The target was the T9SS type A sorting domain-containing protein of an Ignavibacteria bacterium, possibly a single domain of it. The site comprised strands carrying charged residues (K24, E26, R28, D38) and hydrophobic ones (V37, V39, Y69, L73), together with adjoining loops, including M32 to L36.

Target sequence: MLENFPNPFNPSTNIRFELLRRDKIELRVYDMLGNLVDVVYSGFLNAGTHDFKWNAKNVASGVYVCKIYTGGLSYGRKMMLIK

The starting antibody Fv, which had no reliable modelled placement on the target: VH: EVQLVESGGGLVQPGGSLRLSCAASGFTISSYAMSWVRQAPGKGLEWVANIIPVSGNTYYLDSLKGRFTISRDNAKNSLYLQMNSLRAEDTAVYYCARYVVPRSRSKFPWGQGTLVTVSS VL: DIQMTQSPSSLSASVGDRVTITCRASQGINDELAWYQQKPGKAPKLLLYAADKLESGVPSRFSGSGSGTDFTLTISSLQPEDFATYYCQQFFITPHTFGQGTKVEIK

This is the structural model for those sequences.
């Protein structure tokens, strides 16, 4: 499960997901045009629940998509930044 | 029109340093992830480094970490690659490019390249 | 690191031929793959992104398919300007590795 809270947010949100096993992951944020805005984390993580804070400084209000890449698949969640 | 123009290549001795520049026009460099990619003579393409637009985080090919530094200057709308402790195997054409974003449209994502030759 | 293996390393073909190039990832990369064309002395040119999405201005004779580990670039009817070297690149995790390249030569 991939989620963020608060949502909407200003200027930061916690992005939470669970890993079933240790894996190499990448947590990315894209804008609504599909441009890569940020890479919040890249590396190995153990099984369990993980939280990452994303601080959206220097970006405009709007919809963003966080995506987690792991196990050869990706999962996404829309996030609303209201400044 | 989107353009990237590399400069700063040349002949340098082993152990030397060189700074490559990439001037961007037609877009704001700080709004996009940017990459350096190199190609040794007669060889394939090799990813060198990325810089991320919001965080400014940098990522490098492991063998280059500690010797090469990617950076940008937003006021000059330019990307840089500082190369230290150069070795013969670093001889290549160096390209700057907008990071390929699978969901974003892209035009002219690569510069023309600048040649770096490392030899005695 | 993810290894990208292209096949074949080279091929000879005639104008009008259907050409197929494959790229295999050492682990799943979903659809995070791009294809490039490079002519001698020139910078690479993006052809496809997200495995099967055509870049603006690229002729429709180029197409891509695949997901996971096995990917294919197809040129439906080879043209004189298509004789070049083709590379795949994965964007799933860093380092964003390239395949070794496939040279397409005139028969």
């Amino acid at each position: 499960m991939l989620e963020n809270f608060p949502n909407p947010f200003n200027p930061s949100t916690n992005i939470r997901f669970e890993l079933l096993r240790r894996d190499k992951i990448e947590l990315r944020v894209y804008d609504m045009l599909g441009n890569l805005v940020d890479v919040v984390y890249s590396g190995f993580l153990n099984a369990g629940t993980h939280d990452f804070k994303w601080n959206a400084k220097n970006v405009a209000s709007g919809v963003y998509v966080c995506k987690i890449y792991t196990g050869g698949l990706s999962y996404g969640r829309k996030m609303m930044l209201i400044k | 029109e989107v353009q990237l123009v590399e400069s700063g290549g040349g002949l340098v001795q082993p152990g030397g340093s060189l700074r490559l520049s990439c001037a961007a026009s037609g877009f704001t460099i700080s709004s996009y992830a940017m990459s350096w990619v190199r190609q040794a003579p007669g060889k394939g393409l090799e990813w060198v480094a990325n810089i991320i637009p919001v965080s400014g985080n940098t990522y490098y090919l492991d063998s280059l970490k500690g010797r090469f530094t990617i950076s940008r200057d937003n006021a000059k709308n330019s990307l840089y690659l500082q190369m230290n402790s150069l070795r013969a195997e670093d001889t290549a054409v160096y390209y700057c490019a907008r990071y390929v974003v699978p969901r974003s449209r892209s035009k002219f994502p690569w510069g023309q390249g600048t040649l770096v030759t490392v030899s005695s | 690191d993810i290894q990208m293996t292209q096949s074949p390393s080279s091929l000879s073909a005639s104008v009008g031929d259907r050409v197929t190039i494959t790229c295999r990832a050492s682990q799943g990369i979903n659809d995070e793959l791009a294809w490039y064309q490079q002519k001698p002395g020139k910078a690479p040119k993006l052809l496809l992104y997200a495995a099967d999405k055509l870049e603006s201005g690229v002729p429709s004779r180029f197409s891509g398919s695949g997901s996971g580990t096995d990917f294919t670039l197809t040129i439906s009817s080879l043209q004189p300007e298509d004789f070049a070297t083709y590379y795949c690149q994965q964007f799933f995790i860093t380092p964003h590795t390239f395949g070794q390249g496939t040279k397409v030569e005139i028969k």

Nothing was measured: all structures and binding effects were computed. Binder residues are marked heavy or light and numbered sequentially along each chain, and unmarked residues belong to the target. Each mutant was made from, and compared with, the best design so far, called the template.

The mutant bearing heavy S104E in CDR-H3 and light T94F in CDR-L3 was predicted to engage the target more tightly than the start, and became the template. A defined complex emerged, in which light F94 lay against E26 and hydrogen-bonded through its backbone to K24 and E26. Heavy E104 only grazed L33. The ring may have helped settle the loop along this strand, although neither mutation was tested alone.

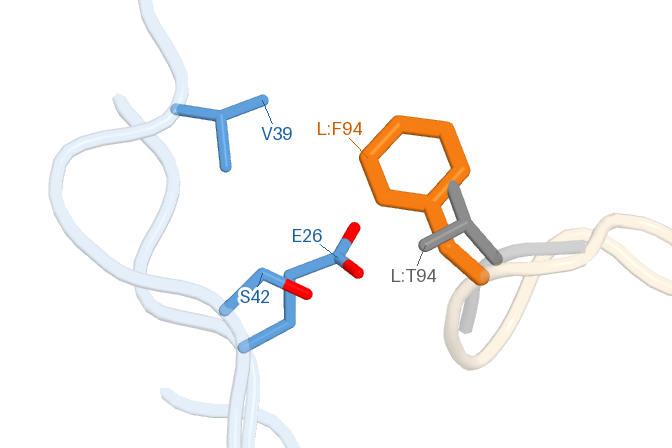
Light T94F near target E26, V39 and S42, with the old side chain gray, the new one orange and target residues blue. The close-ups each come from a single predicted structure, whose polar contacts are dashed; some don't hold up in repeat predictions, and the text doesn't count them.

Following heavy A33G in CDR-H1 and heavy R103M in CDR-H3, predicted binding was sharply reduced. The alanine had brushed L36, and the arginine had rested on G34. The mutant had no dependable placement, so added flexibility from glycine and the loss of a charge both remained possible causes.

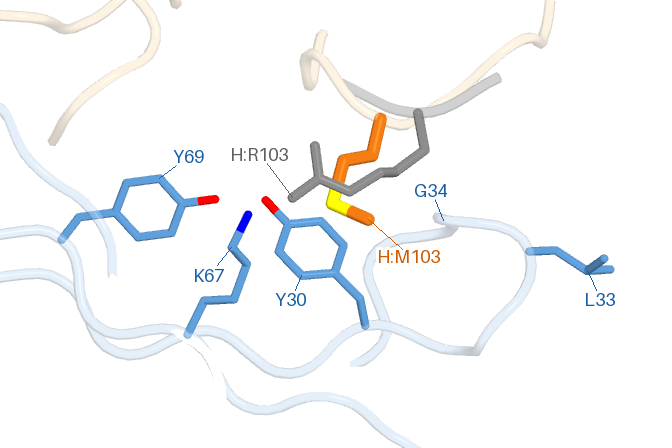
Heavy R103M with target Y30, L33, G34, K67 and Y69.

After heavy S55D in CDR-H2 and light F92H in CDR-L3, computed binding deteriorated greatly. The serine had hydrogen-bonded to D38, while the phenylalanine had covered Y69, T70, G72 and L73. No convincing complex remained. Aspartate could have repelled D38, and the smaller, polar histidine may have suited that largely nonpolar patch poorly.

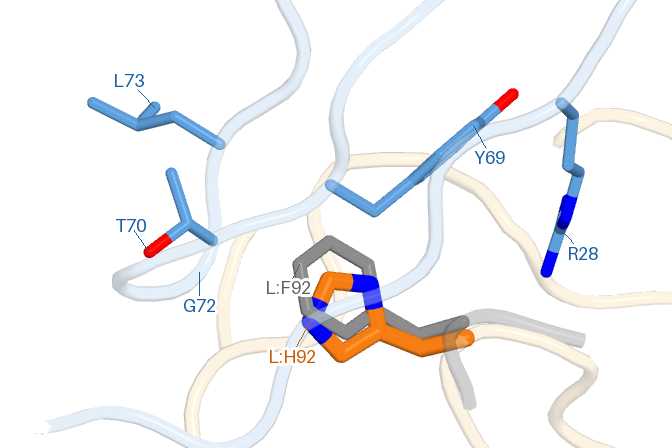
Light F92H, laid onto the template's pose, with target R28, Y69, T70, G72 and L73.

Heavy S55Y on its own greatly weakened predicted binding and left the binder's position uncertain. Tyrosine kept a hydroxyl, but on a large, rigid ring that probably could not reproduce the serine's bond to D38.

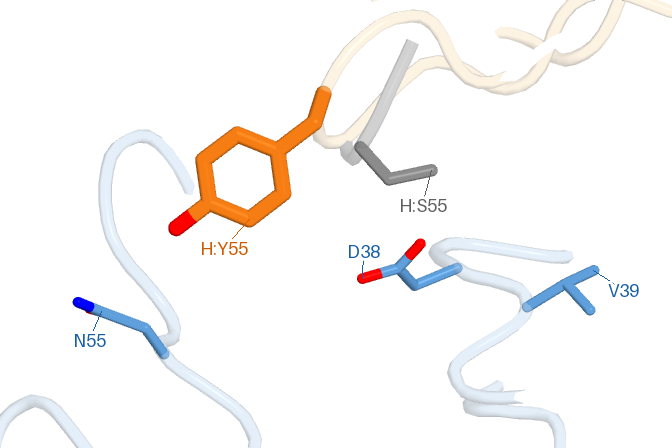
Heavy S55Y, laid onto the template's pose, near target D38 and V39.

Heavy Y32A, in CDR-H1, brought essentially no predicted change and was not kept. The tyrosine had leaned on N35, whereas alanine made no lasting contact, and heavy V54 traded D38 for V59. The ring therefore seemed dispensable in this template.

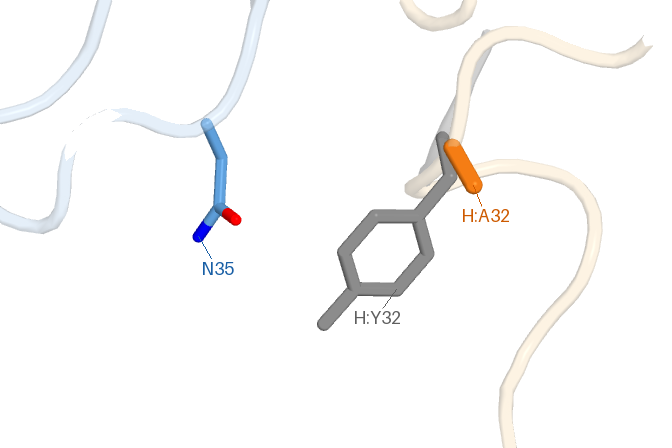
Heavy Y32A beside target N35.

The mutant bearing light H96Y in CDR-L3 was expected to hold the target less tightly than the template. Histidine had only skimmed E26 and R28, while tyrosine pressed against E26 and hydrogen-bonded to it. Other contacts formed too, but heavy Y32 lost N35, heavy R103 lost G34 and light N30 lost L73. The larger ring may have shifted the interface at a net cost.

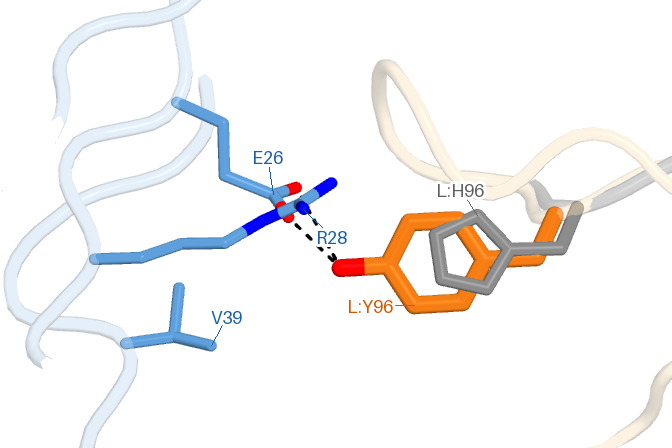
Light H96Y with target E26, R28 and V39.

Following light F91Q, also in CDR-L3, modelled binding was reduced. The backbone hydrogen bond to R28 survived, and light I93 gained contact with I25, so the contacts did not explain the decline. The phenylalanine may have supported the binder's own structure.

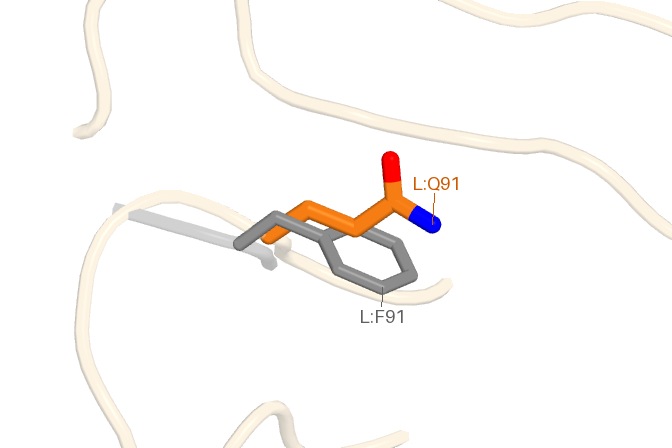
Light F91Q, with no target residue near enough to be drawn.

Predicted binding after light F92Y remained comparable, and the template stood. Tyrosine retained the backbone bond to R28 and the packing against Y69, G72 and L73, adding hydrogen bonds to the backbone of T70, G72 and L73. Heavy E104 settled on L33 as heavy R103 left G34. The new bonds may merely have repaid the cost of taking a hydroxyl out of water.

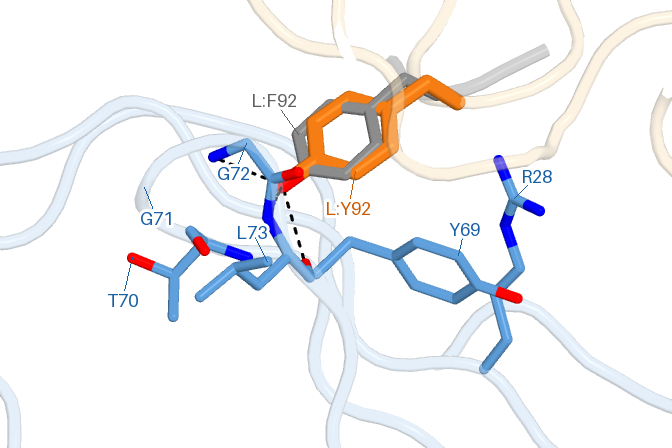
Light F92Y with target R28 and Y69 through L73.

Heavy I52L, in CDR-H2, severely weakened computed binding. Isoleucine had fitted against D38 and V39, but with leucine no trustworthy complex was found. Since the two differ only in branching, shape probably mattered here beyond hydrophobicity.

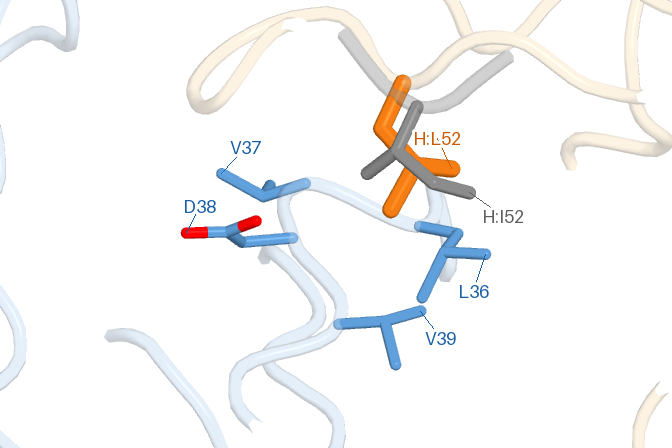
Heavy I52L against target L36 through V39.

Heavy N57Q in CDR-H2 with heavy P102A in CDR-H3 was a predicted regression. The original residues had made only glancing contacts, with V39 and Y30 respectively, yet the mutant's placement became uncertain. A longer amide or a loop loosened by losing proline could have been responsible.

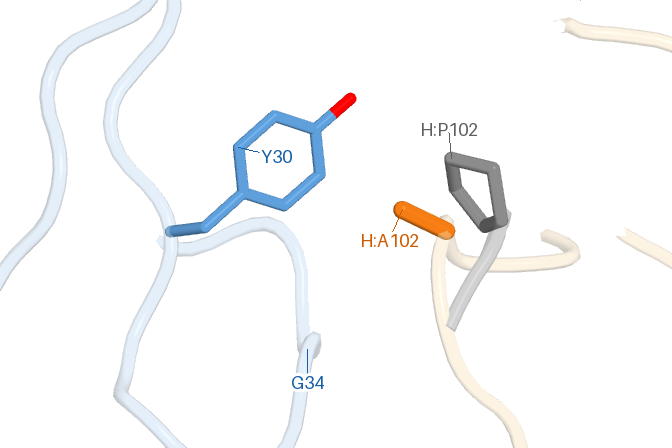
Heavy P102A near target Y30 and G34.

The mutant bearing heavy S55R was predicted to bind more tightly and became the template. Serine's hydrogen bond to D38 gave way to a salt bridge, and the arginine also bonded to the V39 backbone. Heavy N57 reached that backbone too, heavy V54 met V59, and heavy P102 replaced heavy R103 against G34. Set beside aspartate and tyrosine, this suggested that a flexible, positive side chain suited the acidic D38.

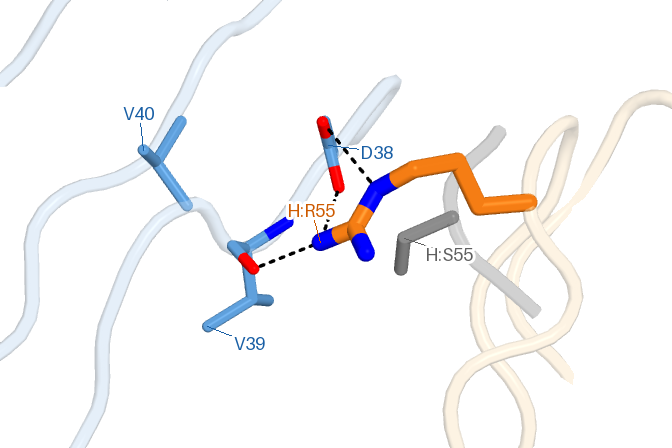
Heavy S55R with target D38, V39 and V40.

Following light F92Y and light I93L, both in CDR-L3, predicted binding was enhanced, and both were carried forward. Tyrosine again added bonds to the backbone of T70, G72 and L73. Leucine kept isoleucine's contacts with K24 and E26 and extended them to I25. Because the tyrosine alone had been neutral earlier, leucine's fit may have contributed, but it was never tested separately.

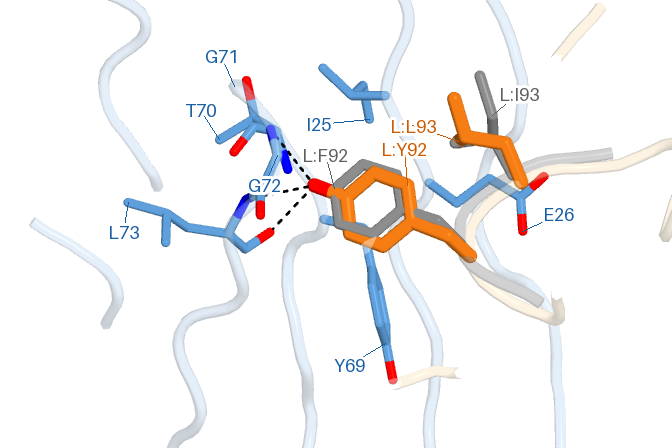
Light F92Y and light I93L with target I25, E26 and Y69 through L73.

After heavy Y99R in CDR-H3, computed binding improved, and this mutant became the template. Both side chains rested on L36, but arginine put a positive charge near R28, which would ordinarily be unfavorable. Meanwhile light E32 formed a salt bridge with R28, while heavy A33 lost L36 and heavy V54 lost V37 and D38. The new bridge may have outweighed these costs, though the contacts explained the gain only partly.

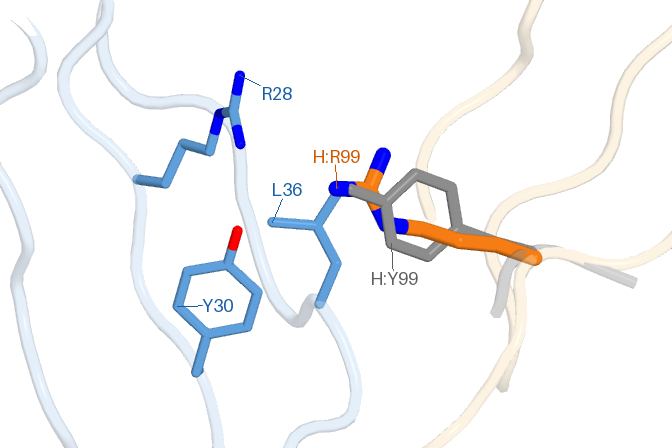
Heavy Y99R with target R28, Y30 and L36.

Heavy R99W, together with light G28Y in CDR-L1, weakened predicted binding. Tryptophan removed the like-charge pairing and lay on R28 and L36, while tyrosine covered G72 and L73 where glycine had hardly reached G72. Packing grew elsewhere too, but heavy S31 lost its backbone bond to N35, and heavy V101 and heavy R103 lost contacts with L33. The added bulk may have pried the heavy chain from that loop.

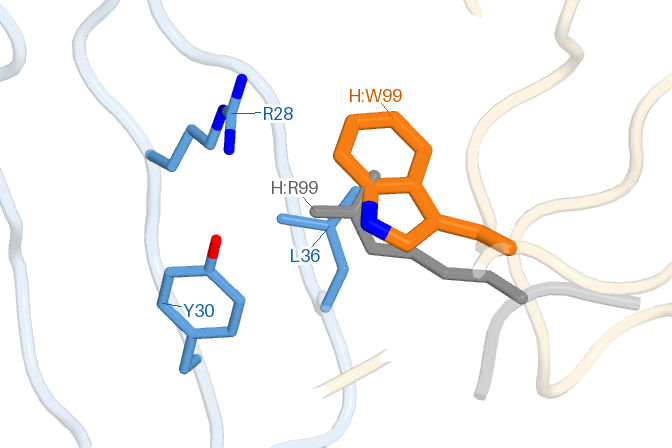
Heavy R99W with target R28, Y30 and L36.

Heavy P102A with light F94G was a large predicted regression, leaving no credible complex. The proline had sat on G34, and the phenylalanine on E26 and V39, with backbone bonds to K24 and E26. Both mutations removed packing surface and probably loosened their loops.

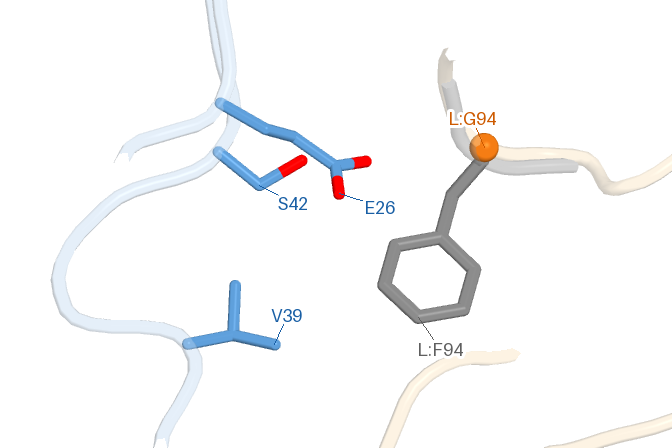
Light F94G, laid onto the template's pose, with target E26, V39 and S42.

The mutant bearing heavy N57E and light L93D was expected to bind far less tightly, and its placement was unresolved. The asparagine had bonded to the V39 backbone, and the leucine had spanned K24, I25 and E26. Glutamate cannot ordinarily donate a side-chain hydrogen bond, and aspartate would have put a negative charge beside E26, so either could have hurt.

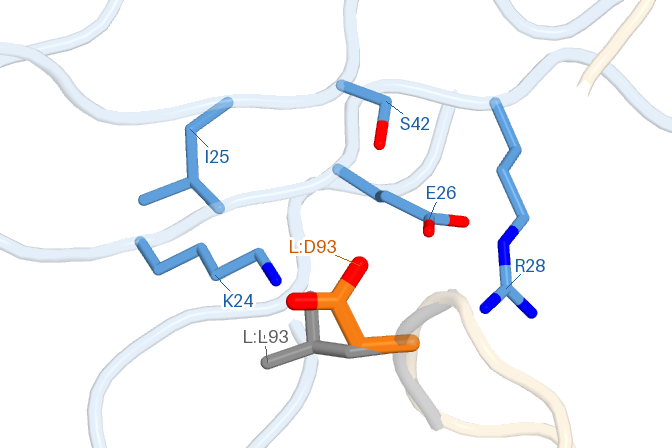
Light L93D, laid onto the template's pose, with target K24, I25, E26, R28 and S42.

The best design combined heavy S55R, Y99R and S104E with light F92Y, I93L and T94F. It had a confidently modelled interface and far better predicted binding than the start.

Final sequence: VH: EVQLVESGGGLVQPGGSLRLSCAASGFTISSYAMSWVRQAPGKGLEWVANIIPVRGNTYYLDSLKGRFTISRDNAKNSLYLQMNSLRAEDTAVYYCARRVVPRERSKFPWGQGTLVTVSS VL: DIQMTQSPSSLSASVGDRVTITCRASQGINDELAWYQQKPGKAPKLLLYAADKLESGVPSRFSGSGSGTDFTLTISSLQPEDFATYYCQQFYLFPHTFGQGTKVEIK

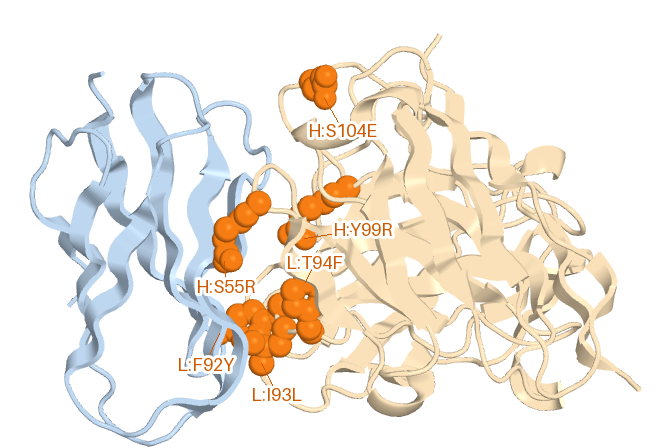
The final complex, with the target pale blue, the binder pale orange and side chains differing from the start as orange spheres.

For this target, the predictions favored a CDR-L3 that bonded through its backbone to K24, E26 and R28. Its preferred side chains were phenylalanine at light 91 and 94, phenylalanine or tyrosine at light 92 against Y69 and L73, and leucine at light 93. Around D38 and V39 they favored isoleucine at heavy 52, arginine at heavy 55 and the hydrogen-bonding asparagine at heavy 57. Arginine at heavy 99 was preferred alongside the light E32 bridge to R28, while heavy V101, P102 and R103 held the loop from M32 to N35.

The predictions argued against leucine at heavy 52, glutamine at light 91, and tyrosine at heavy 55 or light 96. Less certainly, because these came from paired mutations, they discouraged acidic side chains facing D38 or E26, loosened loops, and added bulk that gained local contacts while losing others.